# Designing a minibinder against flagellar FliJ

The target is FliJ from Eubacteriales, a protein of the bacterial flagellar export machinery.

Target sequence: MKKFHFSMEMVLRYQEQRLDALRAEHAAAIARTREQETVVDRLTQSFRSVNEEYRVRKAHGMTVADAMGYDLMLRTQEKEIQAAAKALEELRRVEDQKREAVIAAKRDKATIEKLKEKKLDAYHKQEQKNEEQMIDEFVSAARVVSRMAH

Starting binder, 79 residues: GRTERIADESADKLFDLLDRLEASGPTPEIIEELLEELEEAYEEFRAQTADLEGDDEAEDVETLFRAFKQFLEALRASQ

A model of the two together, with the target as the first chain:
């Protein structure tokens, strides 16, 4: 059982290294998601700014050519926002996959730790039993010797 | 019971693999042999527990097999 304890520590150390690698992957995925959120926000604010300019100018009268120019610009910006939002959705999916991998690896490590503790507990109980048997044998032998002296 | 006996036997096989690895050292030949034995022990465990879906003790042993395999594969890759 001494070798069992040493070997289990190597397995647990590997599981800890694996968990750390998954945590780093998850952190990288979070950072990519946050960057894309900023991109979507920037594009959305630009669209709102152009749309407000269009609304104000339309109220003051504008040529058909000017109105067609705003419509084209706003349609182009909408496509850019849709593309950026699609990329954001994919990054969120990857982030969730990395989060779930971290949770699973934590659970696996905890299970192995539990099994190690259960085996160590069984080992210590057996050692205590062996010591109690040795003490009982010694006491029994001492009583026999004492009776022989009389 | 039957589930505890199967789980204990499977765990003892896995611990024997680790003892042999420590005694022999991590050569590529030994690592491949142990991976083959691990897979055989796992298939035997799965056959013995096919009717025990959702059993906590069987799931713990599943986790133990997976951890040992991951460890041996990482050790093989480091050779």
């Amino acid at each position: 059982m001494k070798k069992f304890h040493f070997s289990m520590e190597m397995v647990l150390r590997y599981q800890e290294q694996r968990l750390d690698a998954l945590r780093a992957e998850h952190a990288a995925a979070i950072a990519r998601t946050r960057e894309q959120e900023t991109v979507v926000d920037r594009l959305t604010q630009s669209f709102r700014s152009v749309n407000e300019e269009y609304r104000v100018r339309k109220a003051h009268g504008m040529t058909v050519a000017d109105a067609m120019g705003y419509d084209l610009m706003l349609r182009t910006q909408e496509k850019e926002i849709q593309a950026a939002a699609k990329a954001l959705e994919e990054l969120r999916r990857v982030e969730d996959q990395k989060r779930e991998a971290v949770i699973a690896a934590k659970r696996d490590k905890a299970t192995i730790e539990k099994l190690k503790e259960k085996k160590l507990d069984a080992y210590h109980k057996q050692e205590q039993k062996n010591e109690e048997q040795m003490i009982d044998e010694f006491v029994s032998a001492a009583r026999v010797v004492s009776r022989m002296a009389h | 019971g039957r589930t505890e006996r199967i789980a204990d036997e499977s765990a003892d096989k896995l611990f024997d693999l680790l003892d042999r690895l420590e005694a022999s050292g991590p050569t590529p030949e030994i690592i491949e042999e142990l991976l083959e034995e691990l897979e055989e022990a796992y298939e035997e465990f799965r056959a013995q527990t096919a009717d025990l879906e959702g059993d906590d003790e069987a799931e713990d042993v599943e986790t133990l097999f997976r951890a040992f395999k991951q460890f041996l594969e990482a050790l093989r890759a480091s050779q």

The site on FliJ includes the loop residues His5, Ser7 and Met8 and two helical stretches, Met10 to Arg18 and Asp108 to Lys119. It mixes nonpolar side chains, such as Val11, Ile112 and Leu115, with polar and charged ones. The binder meets it with helices 1 and 3.

All structures and effects of mutations here are inferred by computation, not measured. Each step mutates the best design so far and is judged against it.

## Helix 3 and the target's helices

The A67W variant is predicted to associate with FliJ less readily than the starting design. The binder's Ala67 rests against target Ile112, while tryptophan also reaches Val11, Tyr14, Gln15 and Asp108. It hydrogen-bonds to Gln15, but binder Gln70 loses its own bond to that residue and its contact with target Arg18. The large ring may crowd its neighbors, and alanine stays.

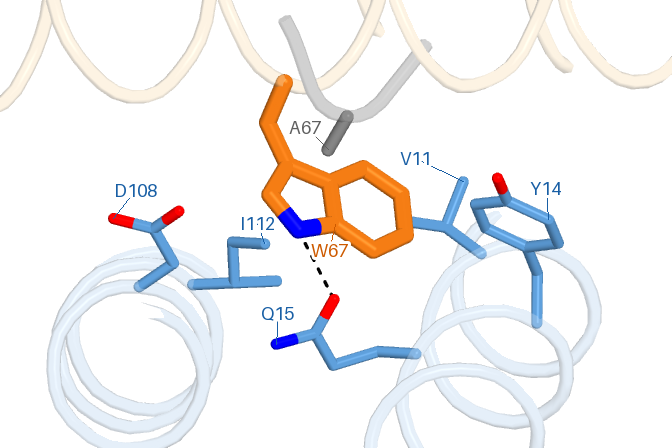
A67W near target Val11, Tyr14, Gln15, Asp108 and Ile112, with the old side chain gray, the new one orange and target residues blue. In every panel, a dashed line is a polar contact in that particular model; some don't hold up in repeat predictions, and the text doesn't count them.

Introducing D60Y leaves predicted affinity about the same. The binder's Asp60 forms a salt bridge with target Lys114 and touches Thr111 and Leu115; tyrosine simply lies against Thr111 and Lys114. New packing elsewhere may offset the lost charge pair. Aspartate is retained.

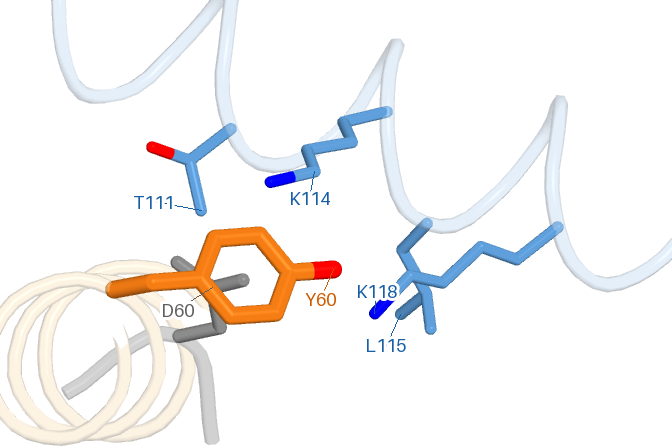
D60Y beside target Thr111, Lys114, Leu115 and Lys118.

## Around the target's lysines

The next mutation is F15E, in helix 1, and predicted binding improves. The binder's Phe15 contacts target Phe4, Met8 and Lys119. Glutamate instead hydrogen-bonds to Ser7 and forms a salt bridge with Lys119, partners that plausibly suit a carboxylate better than a ring. The binder also shifts on the target, so the gain may not be purely local. F15E is carried forward.

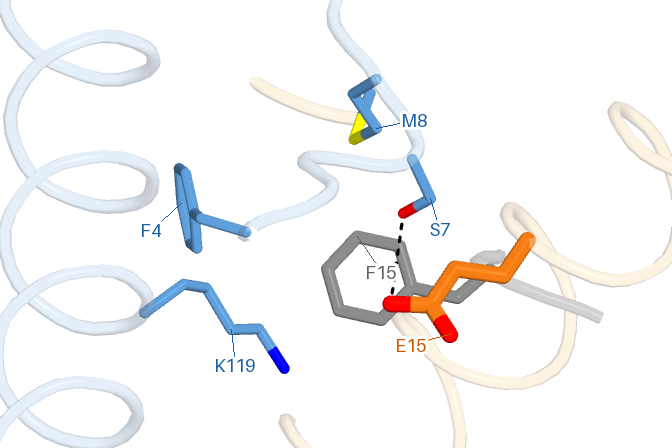
F15E with target Phe4, Ser7, Met8 and Lys119.

Modeled next is D56E, which appears to leave binding unaffected. Asp56, in binder helix 3, has no steady partner, whereas the longer glutamate reaches target Lys114. An exposed salt bridge often gains little over leaving both charges in water, which may apply here. The mutation is not kept.

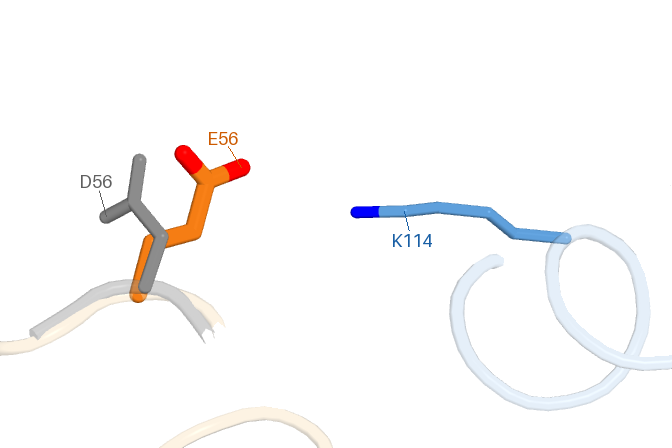
D56E and target Lys114.

The A11I variant's affinity is estimated to be higher than that of the best design so far. Ala11, in binder helix 1, makes no lasting contact, but isoleucine extends to target Leu115. Burying these two nonpolar side chains together is the likely benefit. A11I joins F15E.

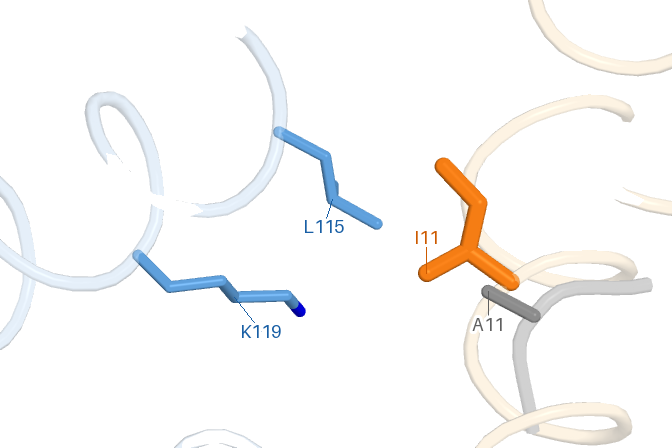
A11I near target Leu115 and Lys119.

D56E, now tried with Ile11 in the binder, leaves the complex's predicted stability essentially unchanged. Glutamate again pairs with target Lys114 where aspartate has no steady contact, and again it is set aside. A new contact need not make a better design.

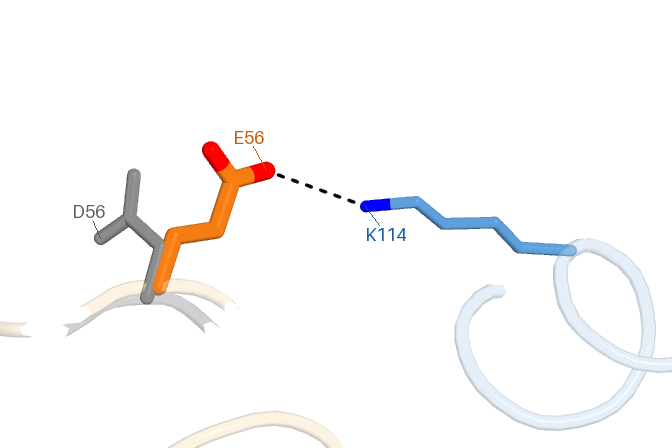
D56E shown with target Lys114.

## The contact faces of helices 3 and 1

The T63H variant is expected to associate less readily than the best design so far. The binder's Thr63 sits against target Asp108 and Thr111; histidine keeps Thr111 but trades Asp108 for Arg107. Binder Asp60 and Leu64 lose contact with target Thr111 and Met8, respectively, suggesting that the ring disturbs how helix 3 sits. Threonine stays.

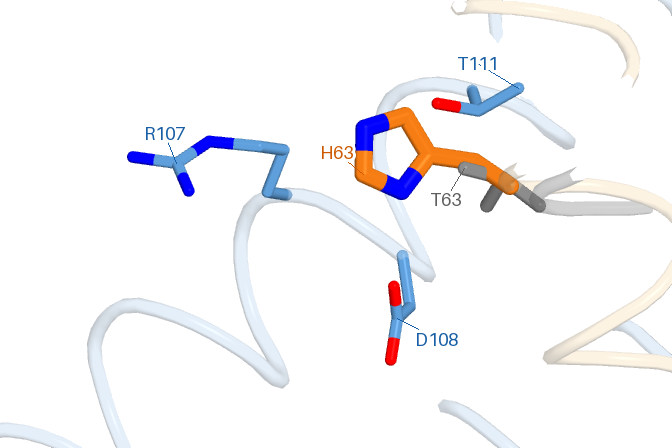
T63H beside target Arg107, Asp108 and Thr111.

Introducing F71P sharply lowers predicted affinity. The binder's Phe71 covers target Met10, Val11 and Tyr14, while proline reaches only Tyr14. Proline also lacks the backbone NH that a helix uses for hydrogen bonding, so lost packing and a strained helix may both contribute. The mutation is dropped.

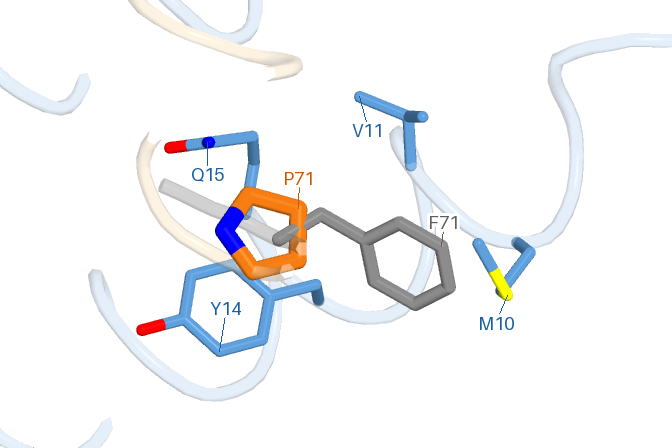
F71P with target Met10, Val11, Tyr14 and Gln15.

Two mutations are made together, D19H and F71L, and predicted binding hardly changes. The binder's Leu71 keeps the phenylalanine's partners, target Met10, Val11 and Tyr14, while binder His19 loses the aspartate's hydrogen bond to target Ser7. Leucine seems an adequate cover for this patch, although the two effects could be canceling. Neither is kept.

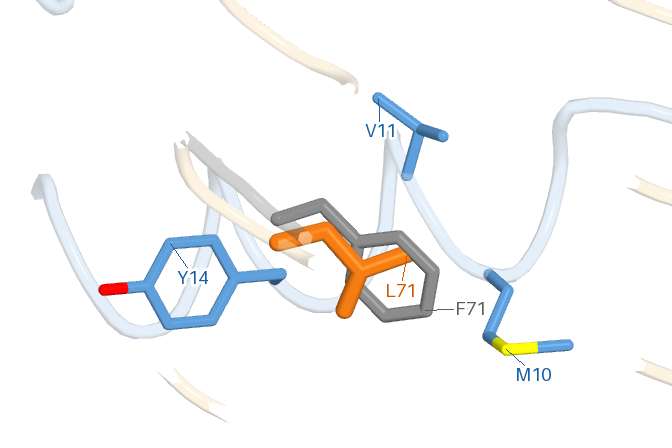
F71L with target Met10, Val11 and Tyr14.

Modeled together, R66L and A67E appear to impair binding severely. Replacing binder Arg66 removes its salt bridge to target Asp108. The binder's Ala67 touches target Gln15 and makes a backbone hydrogen bond to it; glutamate loses that bond and extends to Ile112 and Asp108, bringing two negative charges close. Lost attraction and added repulsion probably both matter, but this step cannot separate them. Both mutations are discarded.

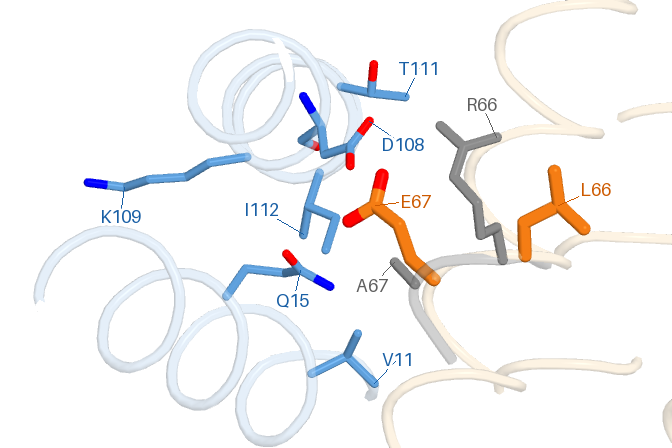
R66L and A67E among target Val11, Gln15, Asp108, Lys109, Thr111 and Ile112.

## Helix 1 along the target's loop

The L18Q variant's affinity is estimated to be close to that of the best design so far. The binder's Leu18 lies against target Ser7, Met8 and Val11, whereas glutamine only grazes Ser7, Met10 and Val11. Binder Leu14 now meets target Met8, perhaps compensating. Leucine is retained.

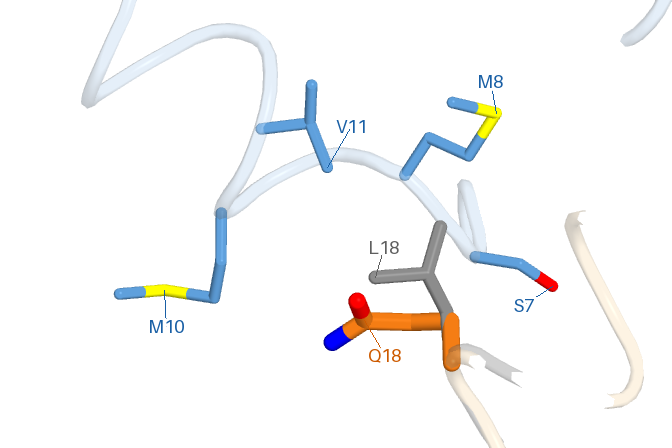
L18Q near target Ser7, Met8, Met10 and Val11.

D19G leaves the modeled complex about as stable as before. Glycine gives up the hydrogen bond from binder Asp19 to target Ser7, but binder Glu15 forms one to the same serine. The two acids may therefore be able to cover for each other there. Asp19 stays.

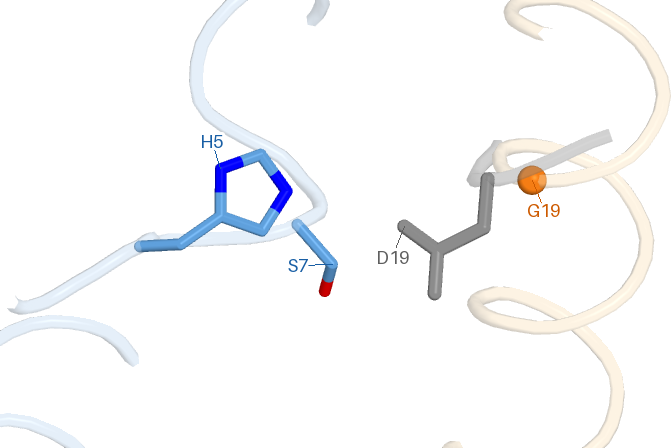
D19G beside target His5 and Ser7.

With E15L and D19Y together, the binder is predicted to associate far less readily. Its Leu15 touches target Met8 and makes a backbone hydrogen bond to Ser7, but cannot keep the salt bridge to Lys119, which pairs with binder Asp12 instead. Binder Tyr19 only brushes the serine that aspartate bonded to. Removing both acids may leave this polar patch poorly matched, though neither mutation is isolated. The pair is dropped.

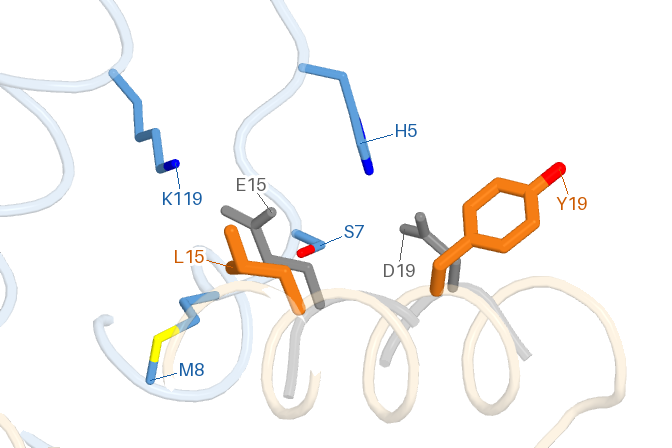
E15L and D19Y with target His5, Ser7, Met8 and Lys119.

## The surface around target Met10 and Val11

Introducing A67L and F68V raises predicted affinity. Where binder Ala67 contacts only target Gln15, leucine also reaches Asp108 and Ile112. Binder position 68 stays marginal: phenylalanine skims target Val11, and valine skims Met8 and Val11. Binder Gln70 gains packing with target Tyr14 and Arg18 and a hydrogen bond to the latter. Leucine may fill space between the target's helices while the smaller valine lets helix 3 settle, but the credit belongs to the pair. Both are carried forward.

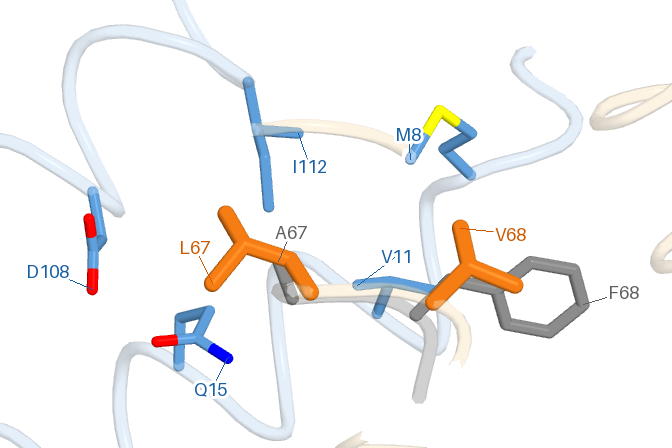
A67L and F68V among target Met8, Val11, Gln15, Asp108 and Ile112.

The binder next receives L18M, with no real change in predicted binding. Its Leu18 now contacts target Ser7, Met8, Met10 and Val11, and methionine keeps only Val11. Binder Leu21 picks up target Met10, which may offset the loss. The mutation is not kept.

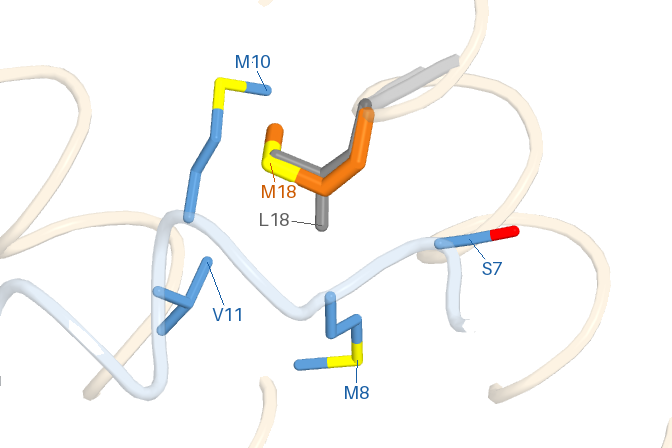
L18M near target Ser7, Met8, Met10 and Val11.

When L18T is modeled, binding appears unaffected. Threonine exchanges the leucine's broad packing for a hydrogen bond to the backbone of target Ser7, while binder Asp19 and Leu21 settle against target Ser7 and Met10, respectively. Neighbors again seem to compensate, and leucine remains.

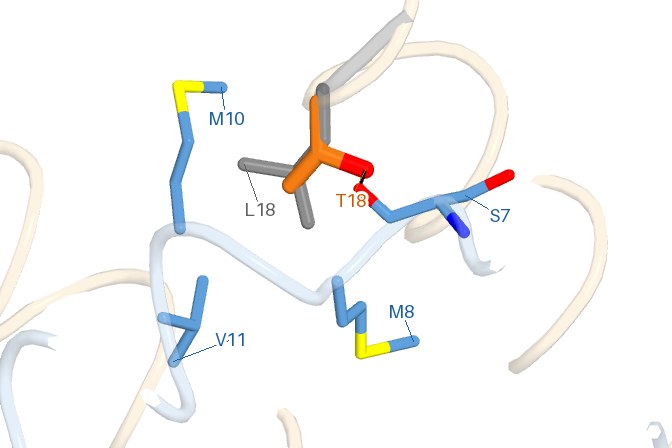
L18T beside target Ser7, Met8, Met10 and Val11.

The L21R variant's estimated affinity is similar to that of the best design so far. Leucine and arginine alike make only glancing contact with target Met10, so this position probably contributes little. Binder Leu18 and Gln70 lose some packing without evident cost. The mutation is set aside.

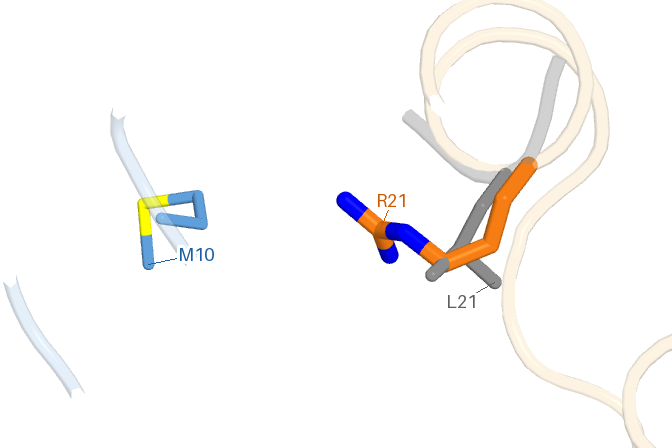
L21R and target Met10.

## The interface as a whole

The best design overall carries A11I, F15E, A67L and F68V. It is predicted to bind far better than the start, and its interface is modeled with confidence.

Final sequence: GRTERIADESIDKLEDLLDRLEASGPTPEIIEELLEELEEAYEEFRAQTADLEGDDEAEDVETLFRLVKQFLEALRASQ

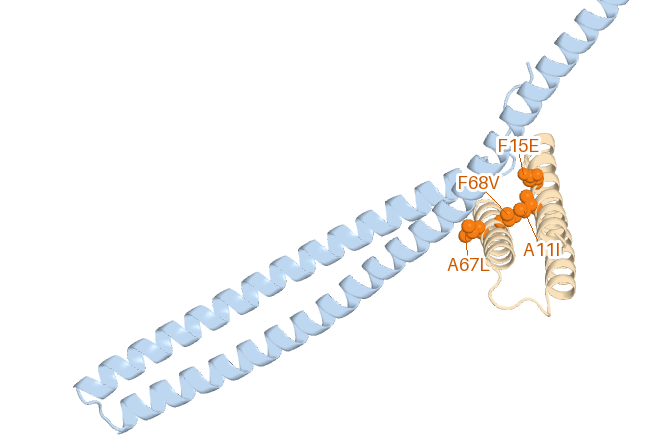
The final complex, with the target pale blue, the binder pale orange and the side chains of A11I, F15E, A67L and F68V as orange spheres.

The predictions favor a nonpolar center. Binder Ile11 meets target Leu115, binder Leu64 and Leu67 share target Ile112, and binder Phe71 covers target Met10, Val11 and Tyr14, where leucine may also serve. Leu67 is supported only together with Val68.

Around that center, they favor matched polar groups, most clearly binder Glu15 by target Ser7 and Lys119. The final model also pairs binder Arg66 with target Asp108, sets the compact binder Thr63 against target Thr111, and hydrogen-bonds binder Gln70 to target Gln15 and Arg18. Binder positions 18, 19, 21, 56 and 60 tolerate the single mutations tried, and an extra salt bridge to target Lys114 brings no clear gain.

In the binder, the predictions disfavor tryptophan at 67, histidine at 63 and, more strongly, proline at 71. They also weigh heavily against replacing both acids at 15 and 19 with hydrophobic residues, and against removing Arg66 while placing an acid next to the target's Asp108.